Side-chain replacements in a nanobody modelled against a bacterial transcriptional regulator

A glycine, the one residue without a side chain, is the most distinctive feature of the site considered here. It lies in a surface loop of the target, a bacterial transcriptional regulator (the sequence may represent one domain of it), with helical and strand residues nearby. The binder is a nanobody, and both chains are numbered sequentially, without an antibody numbering scheme.

Target sequence: MQLLDQNAVATFLTAIGDPIRLQILFVLRGARLNVGEVAAQFKLSRPAISHHLKVLKDAGIVKSEKVGQEVFYWVDKPYIVGELRTLADIPESYIKSDDR

Starting nanobody: QVQLVESGGGLVQAGGSLRLSCAASGLSVSDNPMGWFRQAPGKEREFVAAINWQGLELYADSVKGRFTISRDNSKNTQYLQMNSLKPEDTAVYYCAASREGLSSRADEYDYWGQGTQVTVSS

Structure prediction before any mutation:
């Protein structure tokens, strides 16, 4: 039986609960990009994009690597699938089936 | 097994246009990230443009607004439309393909063509 870490789940849900961050994840599905390259896909400043990437990274959703003077980001797909699967497996005892 | 064949290079005056083509065999341009890199004499190979299976396009700052990458899945071919050419665009242009993800880094590409020369006279 796996323990539910409510703080980790809340952090994860908060990070993906933003329309811009969801669009950033969509862009990063098939790419490994630096901040400038991500920013070029949006009508947002580089500092705003960098903030969104930090939120995703702190939540474990994206990883980064410094190459020279640039930092490249990509999606940690196994982590995301794992968190979504954990949420989907919440026992039905938390959900009443009685309709009254 | 995988082959990438570039064509469309040549000599053009500044302000002119060229369209490069890269015909692929042994892999699908619809399923794999495709890119263009260039190398001028005495310089490092540099990123120009790339496109992935989602249709995400990436451009180097030096070519943004002038170059357009595209693909024709029915011909298994990618293209680079180069407009408003400048003498500093003179280089050998290489087609590249990746099994992983779209990137501006040359070391993320697994397959390369032999290159086509583009010369822009002033």
């Amino acid at each position: 039986m796996q323990l539910l870490d409510q703080n980790a789940v809340a952090t994860f849900l908060t990070a993906i609960g933003d329309p811009i961050r969801l669009q950033i994840l969509f862009v990063l599905r098939g790419a490994r990009l630096n901040v400038g390259e991500v920013a070029a896909q949006f009508k947002l400043s580089r500092p705003a994009i960098s903030h969104h990437l930090k939120v995703l990274k702190d939540a474990g959703i994206v990883k980064s690597e410094k190459v020279g003077q640039e930092v490249f980001y990509w999606v940690d797909k196994p982590y995301i699938v794992g968190e979504l699967r954990t949420l989907a497996d919440i026992p039905e005892s938390y959900i009443k089936s009685d309709d009254r | 097994q995988v082959q990438l064949v570039e064509s469309g290079g040549g000599l053009v005056q500044a302000g002119g246009s060229l369209r490069l083509s890269c015909a692929a065999s042994g892999l699908s341009v619809s399923d794999n990230p495709m890119g263009w890199f260039r190398q001028a004499p005495g310089k490092e190979r540099e990123f120009v443009a790339a496109i992935n299976w989602q249709g995400l396009e990436l451009y180097a700052d030096s070519v943004k607004g002038r170059f357009t990458i595209s693909r024709d899945n029915s011909k298994n071919t990618q293209y680079l439309q180069m407009n408003s050419l400048k003498p500093e665009d003179t280089a050998v242009y290489y087609c590249a393909a990746s099994r992983e993800g779209l990137s501006s880094r040359a070391d993320e590409y697994d397959y390369w063509g032999q290159g086509t020369q583009v010369t822009v006279s002033s």

All structures are predicted, and every effect described rests on a computed assessment of the interface rather than on measurement.

In the starting model, the binder's CDR2 meets target F26, V27, R29, G30, L33, E37 and Q41. Its CDR3 runs along the target loop at G30, A31 and R32 and reaches target E37, E65, V67 and F72. Each mutant carries one replacement and is compared with the parent sequence, meaning the best design up to that point.

1. S104G removes the side chain of a CDR3 serine that hydrogen-bonds to target E37. With this replacement, the modelled complex seems far more loosely bound, and the parent sequence stays. The mutant cannot be placed on the target with confidence, so its contacts are unknown. Glycine has no hydroxyl to offer the carboxylate and makes a loop more flexible, and either change could be responsible.

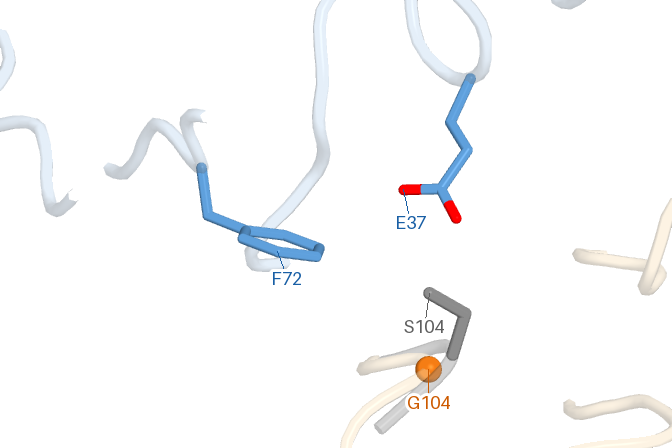
S104G beside target E37 and F72, with the old side chain in gray, the new residue in orange and the target's residues in blue. In every panel, a dashed line is a polar contact in that particular model; the description keeps to bonds found in a majority of the models.

2. N52L alters a CDR2 asparagine that hydrogen-bonds to the backbone of target G30. Introducing N52L into the binder sharply lowers its predicted affinity for the target, and the replacement is dropped. No reliable binding position emerges. Leucine is close to asparagine in size but cannot form side-chain hydrogen bonds, so it may leave a polar backbone group of the target without a partner.

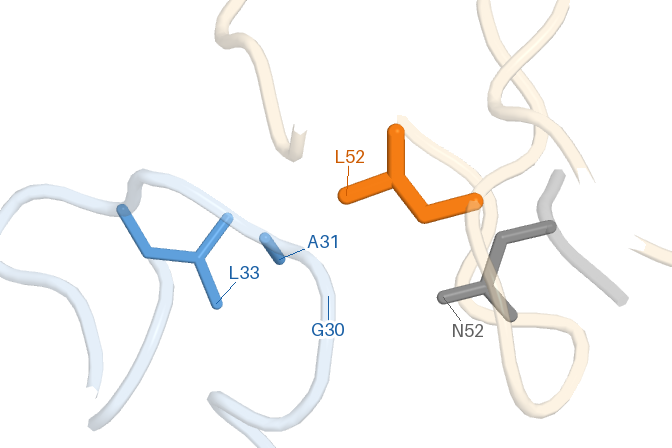
N52L with target G30, A31 and L33.

3. S104T adds a methyl group to the binder serine that bonds to target E37. If the binder is edited in this way, it is expected to bind the target less strongly, so serine remains. The placement is again too uncertain for contacts to be read. Since threonine keeps a hydroxyl, the result suggests that the size or branching of this side chain also matters.

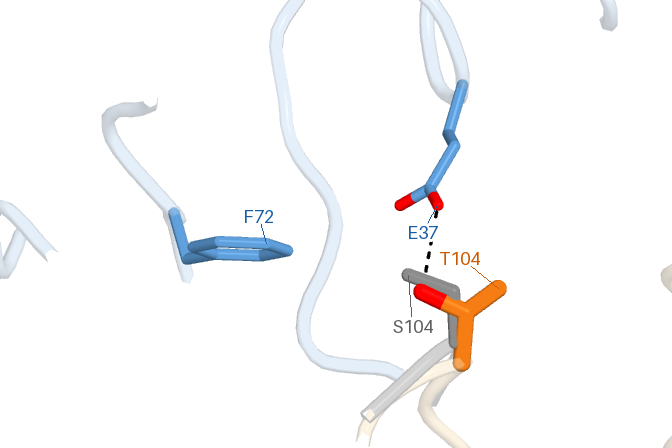
S104T near target E37 and F72.

4. S103E changes a CDR3 serine that only grazes target R32. With S103E, the predicted complex seems much more loosely bound, and the parent sequence is unchanged. Glutamate might be expected to pair with the arginine, but the model yields no dependable arrangement of the two proteins. A longer side chain may simply not fit here, whatever its charge.

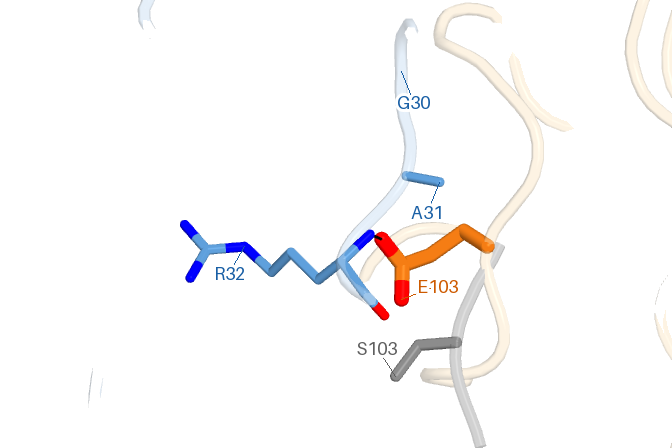
S103E alongside target G30, A31 and R32.

5. G101Y places an aromatic ring at a CDR3 glycine that makes only faint contact with target G30 and A31. Introducing it raises the computed affinity, and this mutant becomes the parent sequence. Y101 rests against target A31 and R32. The ring probably covers surface that glycine leaves bare, and it is well suited to lying against an alanine methyl group and the long side chain of arginine.

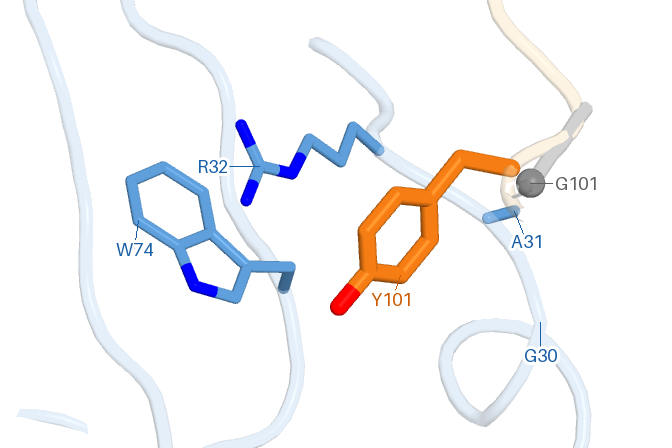
G101Y with target G30, A31, R32 and W74.

6. S103F alters the neighbouring binder serine, which in the new parent sequence lightly brushes target R32 and F72. The edited binder is predicted to bind far less strongly and is set aside. Its position on the target is uncertain, so there is no evidence that the new ring stacks with either residue. Glutamate and phenylalanine share little except being larger than serine, which points to limited room.

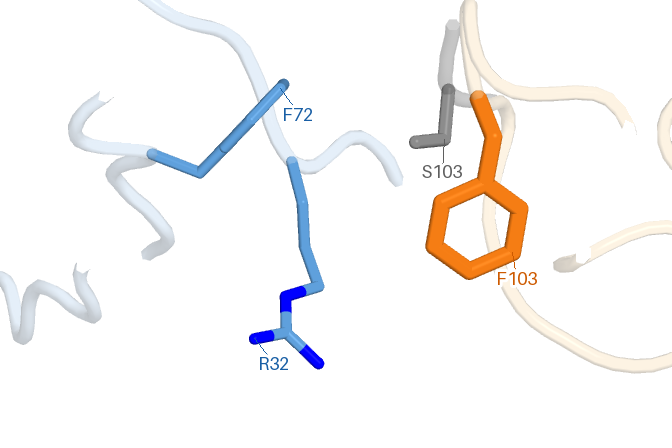
S103F near target R32 and F72.

7. S104T is now tested in the presence of Y101, where binder S104 still hydrogen-bonds to target E37. The modelled complex again seems more loosely bound, and serine is retained. This time the contacts can be read: T104 keeps the hydrogen bond and also presses against E37. In CDR2, however, binder L58 loses contact with E37 and the backbone of binder E57 loses its bond to target Q41. The extra methyl group may shift the fit at a spot that both binder loops share.

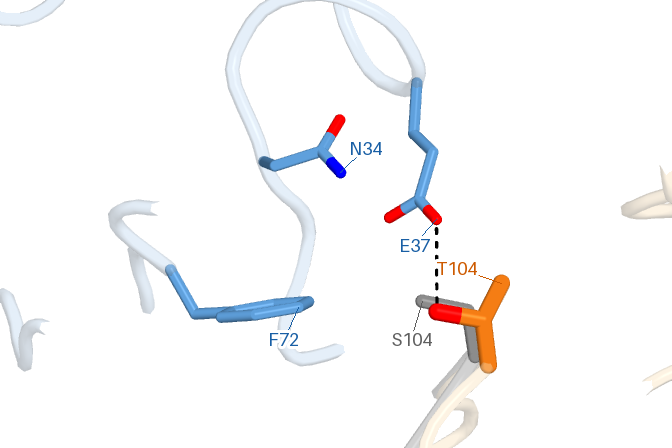
S104T in the Y101 background, with target N34, E37 and F72.

8. L102V shortens a CDR3 leucine whose backbone hydrogen-bonds to the backbone of target G30 and R32, and which lies against target A31. Introducing L102V leaves the predicted affinity about the same, and the parent sequence keeps leucine. V102 preserves all these interactions, while binder S103 settles against target R32. The position appears to work mainly through its main chain, so a somewhat smaller side chain costs little.

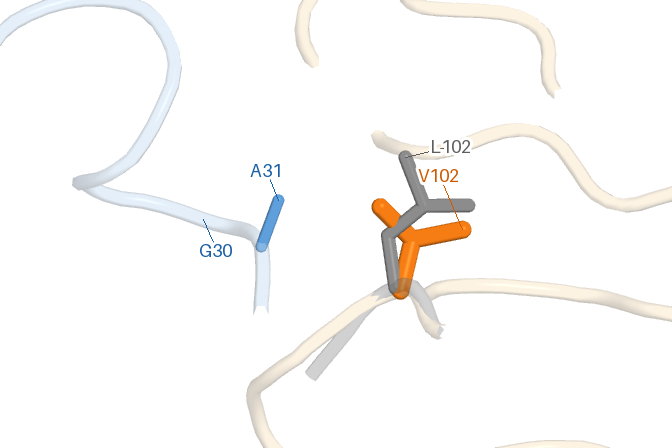
L102V beside target G30 and A31.

9. L102T puts a small polar residue in place of the same leucine, with its backbone bonds to target G30 and R32 and its contact with A31. This binder is expected to bind about as strongly as the parent sequence, and it is not adopted. T102 maintains those interactions, although binder L56 parts from target V27. A fully hydrophobic side chain therefore seems unnecessary for pairing with the target loop.

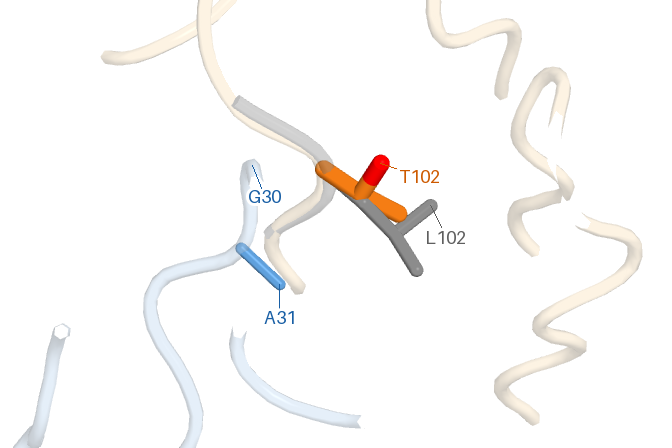
L102T beside target G30 and A31.

10. R105Q removes the charge of a CDR3 arginine that forms a salt bridge with target E65, leans on target V67 and F72, and sits near the like charge of target R32. With R105Q, the computed complex seems about as tightly bound, and arginine stays. Q105 retains only the contact with F72. Losing an attraction and a repulsion together may roughly cancel, or neither may contribute much.

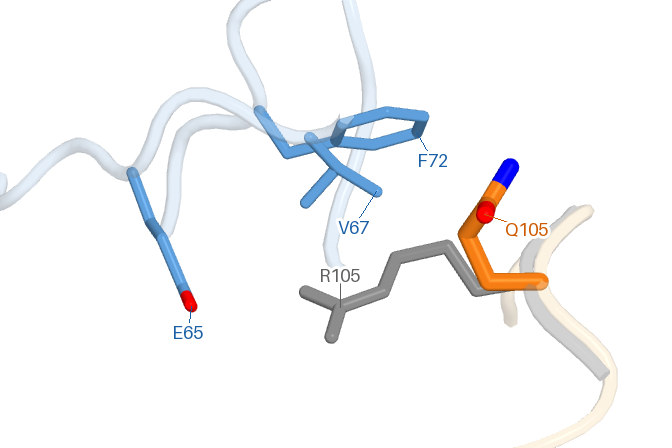
R105Q with target E65, V67 and F72.

11. L58W enlarges a CDR2 leucine that lies against target L33 and E37. Introducing tryptophan greatly lowers the predicted affinity, and the mutant is discarded. The model cannot settle on a position for the binder. The indole ring is probably too large for the space beside the target helix that carries E37.

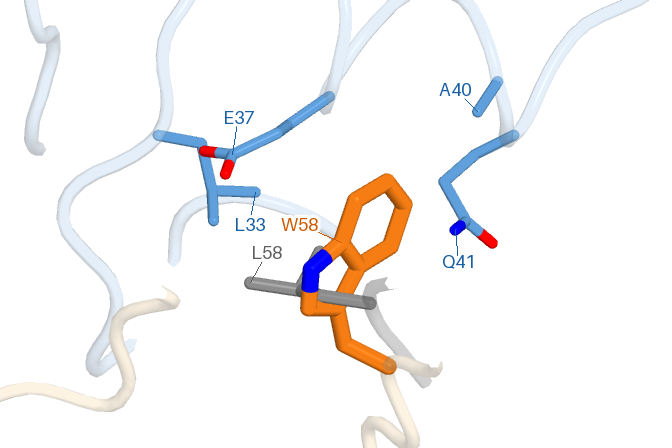
L58W among target L33, E37, A40 and Q41.

12. L102Y brings an aromatic ring to the binder position that touches target A31 and pairs with the backbone of G30 and R32. So edited, the binder is predicted to bind less strongly, and leucine is kept. Y102 preserves those interactions and binder S103 gains contact with target R32, but binder L56 loses contact with target Q41. As valine and threonine are tolerated, bulk is the likely cause, perhaps by nudging CDR2 away from the target.

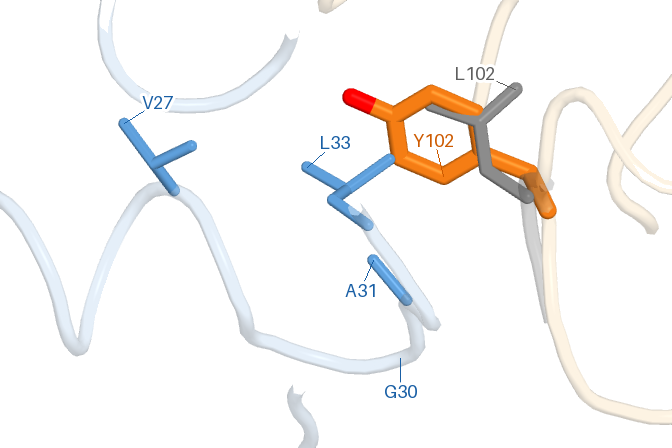
L102Y with target V27, G30, A31 and L33.

13. S104D exchanges the binder hydroxyl that bonds to target E37 for a carboxylate. With S104D, the modelled complex seems more loosely bound, so the parent sequence stands. D104 touches target F72, but the hydrogen bond is gone and its negative charge lies close to that of E37. Repulsion is a plausible explanation, and together with the glycine and threonine mutants it suggests that this spot needs a small, unbranched hydrogen-bond donor.

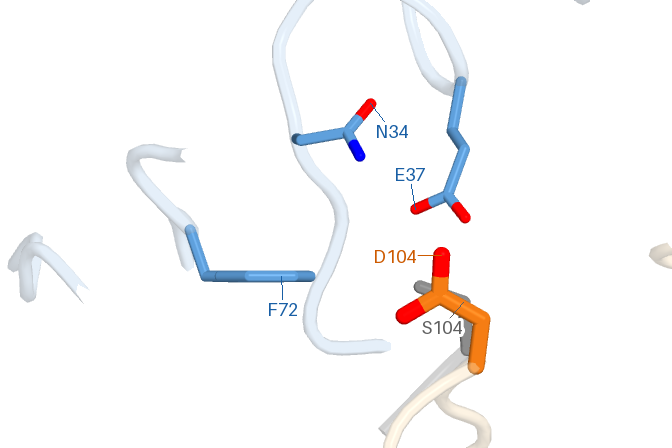
S104D near target N34, E37 and F72.

14. L58V trims the CDR2 leucine that contacts target L33 and E37. Introducing L58V raises the predicted affinity, and the mutant, which also carries Y101, becomes the parent sequence. V58 stays against E37 but no longer reaches L33, so added contact at this position does not explain the gain. Taken with the tryptophan mutant, the result suggests a tight space in which a smaller residue lets the loop sit more comfortably.

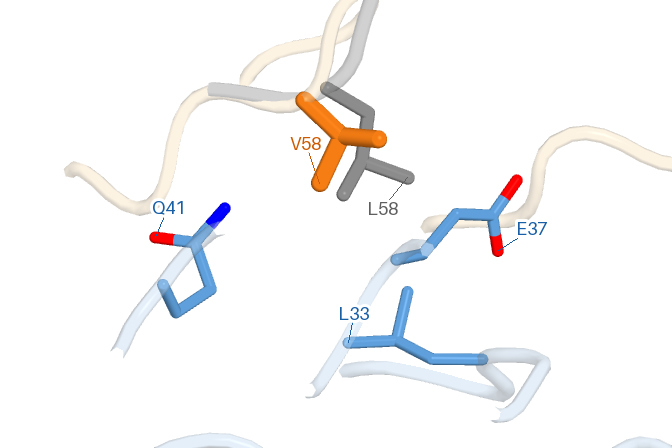
L58V with target L33, E37 and Q41.

15. Q54Y alters a CDR2 glutamine that hydrogen-bonds to the backbone of target F26 and G30. With this edit, the binder is expected to bind more strongly, and Y54 joins V58 and Y101 in the parent sequence. The tyrosine bonds to the backbone of target V27 and G30 and lies across V27, R29 and G30. Meanwhile, binder N52 gives up its bond to G30 and binder W53 loses contact with R29. Tyrosine probably outweighs these losses by combining hydrogen bonding with a flat ring, which can come close to a glycine.

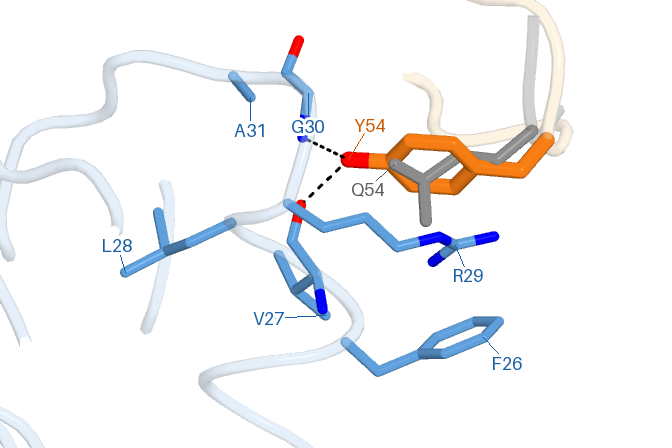
Q54Y along the target stretch from F26 to A31.

16. S103V changes a binder serine that, in the current parent sequence, hydrogen-bonds to the backbone of target R32. With S103V, the predicted complex seems more loosely bound, and the replacement is not kept. V103 touches target R32 and F72 but lacks the hydrogen bond, and a salt bridge that binder E108 makes with R32 in the parent also disappears. The added nonpolar contact seems a poor exchange for these polar interactions.

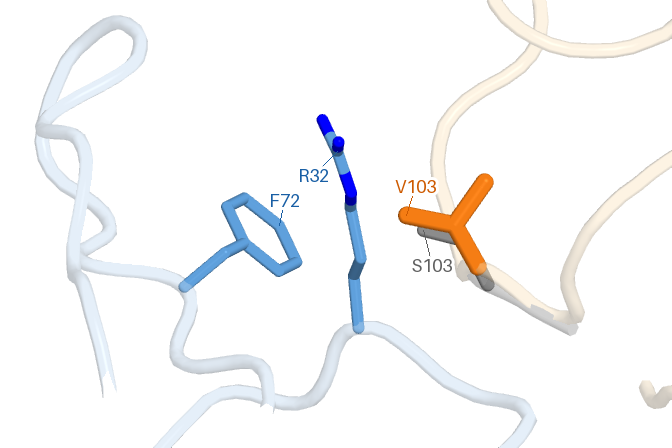
S103V beside target R32 and F72.

17. L102W installs the largest side chain at the binder position that pairs with target G30 and R32 and touches A31. Introducing it lowers the computed affinity by a large margin, and leucine remains. W102 keeps the backbone pairing and the A31 contact, and extends to target V27 and L33. Binder Y54 gains contact with target F26 and a hydrogen bond to R29, but loses its hold on V27 and its bond to G30. The indole appears to compete with Y54 for space, in keeping with the milder disturbance of CDR2 seen with L102Y.

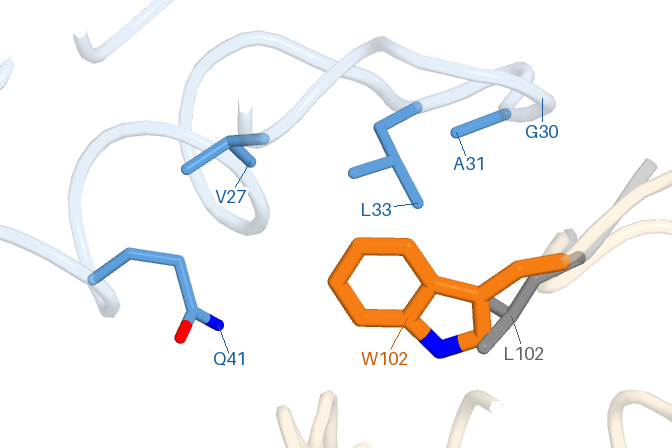
L102W with target V27, G30, A31, L33 and Q41.

18. E57P alters a CDR2 glutamate that hydrogen-bonds to target Q41 through its own backbone. The edited binder is predicted to bind far less strongly, and the parent sequence is retained. P57 keeps that bond, yet binder Y54 no longer lies against target V27 and G30 and loses its hydrogen bond to G30. Proline restricts backbone geometry, so it may reshape CDR2 and displace the tyrosine from a distance.

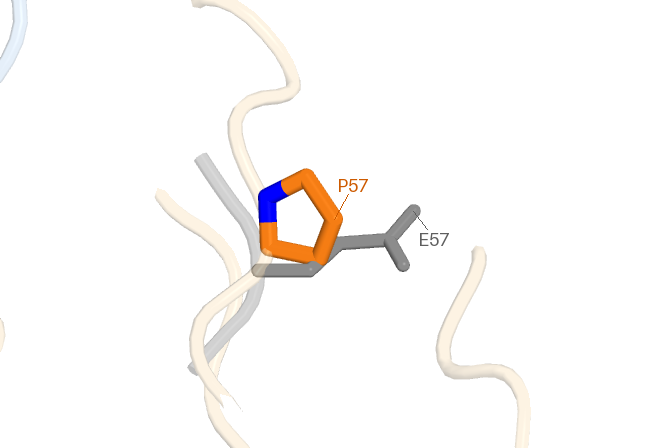
E57P, with no target residue close enough to be drawn.

19. S103K puts a long, positively charged side chain in place of the binder serine bonded to the backbone of target R32. With S103K, the modelled complex seems much more loosely bound, and serine stays. K103 lies against R32, bringing like charges together, and both the hydrogen bond and the salt bridge from binder E108 are lost. Repulsion probably contributes, but acidic, aromatic and branched replacements also fare poorly, so serine's small size and hydroxyl are the likelier common explanation.

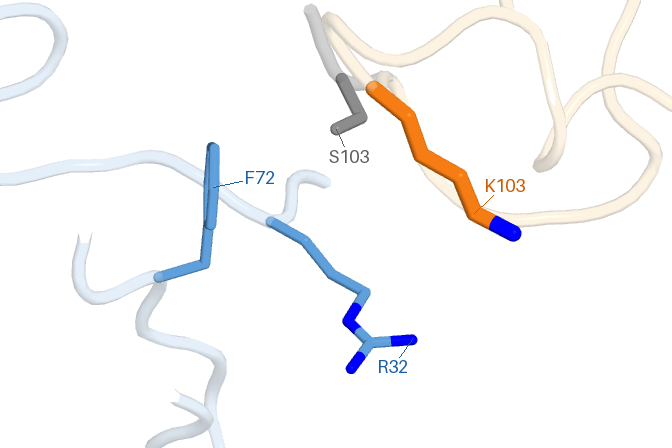
S103K beside target R32 and F72.

The best design overall carries Q54Y, L58V and G101Y. It is predicted to bind far more strongly than the starting nanobody, and its interface is modelled with confidence.

Final nanobody: QVQLVESGGGLVQAGGSLRLSCAASGLSVSDNPMGWFRQAPGKEREFVAAINWYGLEVYADSVKGRFTISRDNSKNTQYLQMNSLKPEDTAVYYCAASREYLSSRADEYDYWGQGTQVTVSS

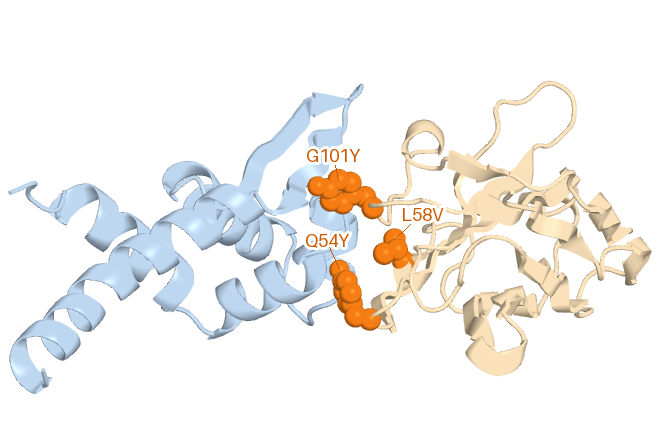
The whole final complex, with the target in pale blue, the binder in pale orange and the side chains that differ from the start as orange spheres.

The predictions favor a binder that follows the backbone of the target loop from G30 to R32 and covers the adjacent surface with aromatic rings. Binder Y54 lies over target V27, R29 and G30 while hydrogen-bonding to the backbone there, and in the final model binder Y101 covers target G30, A31, R32 and W74. Binder position 102 supplies the backbone pairing and accepts leucine, valine or threonine. Serine is preferred at binder 103, facing the backbone of target R32, and at binder 104, facing target E37. A compact valine suits binder 58, also beside E37.

Around this core, binder L56 rests on target V27 and Q41, the backbone of binder E57 bonds to Q41, and binder E108 forms a salt bridge with target R32, although replacements at 56 and 108 are untested. Binder 105, next to target F72, accepts arginine or glutamine. The predictions disfavor tryptophan at binder 58, aromatic rings at 102, anything larger than serine among the residues tried at 103, and glycine, branching or negative charge at 104. They also argue against proline at binder 57 and, at least in the starting design, leucine in place of binder N52.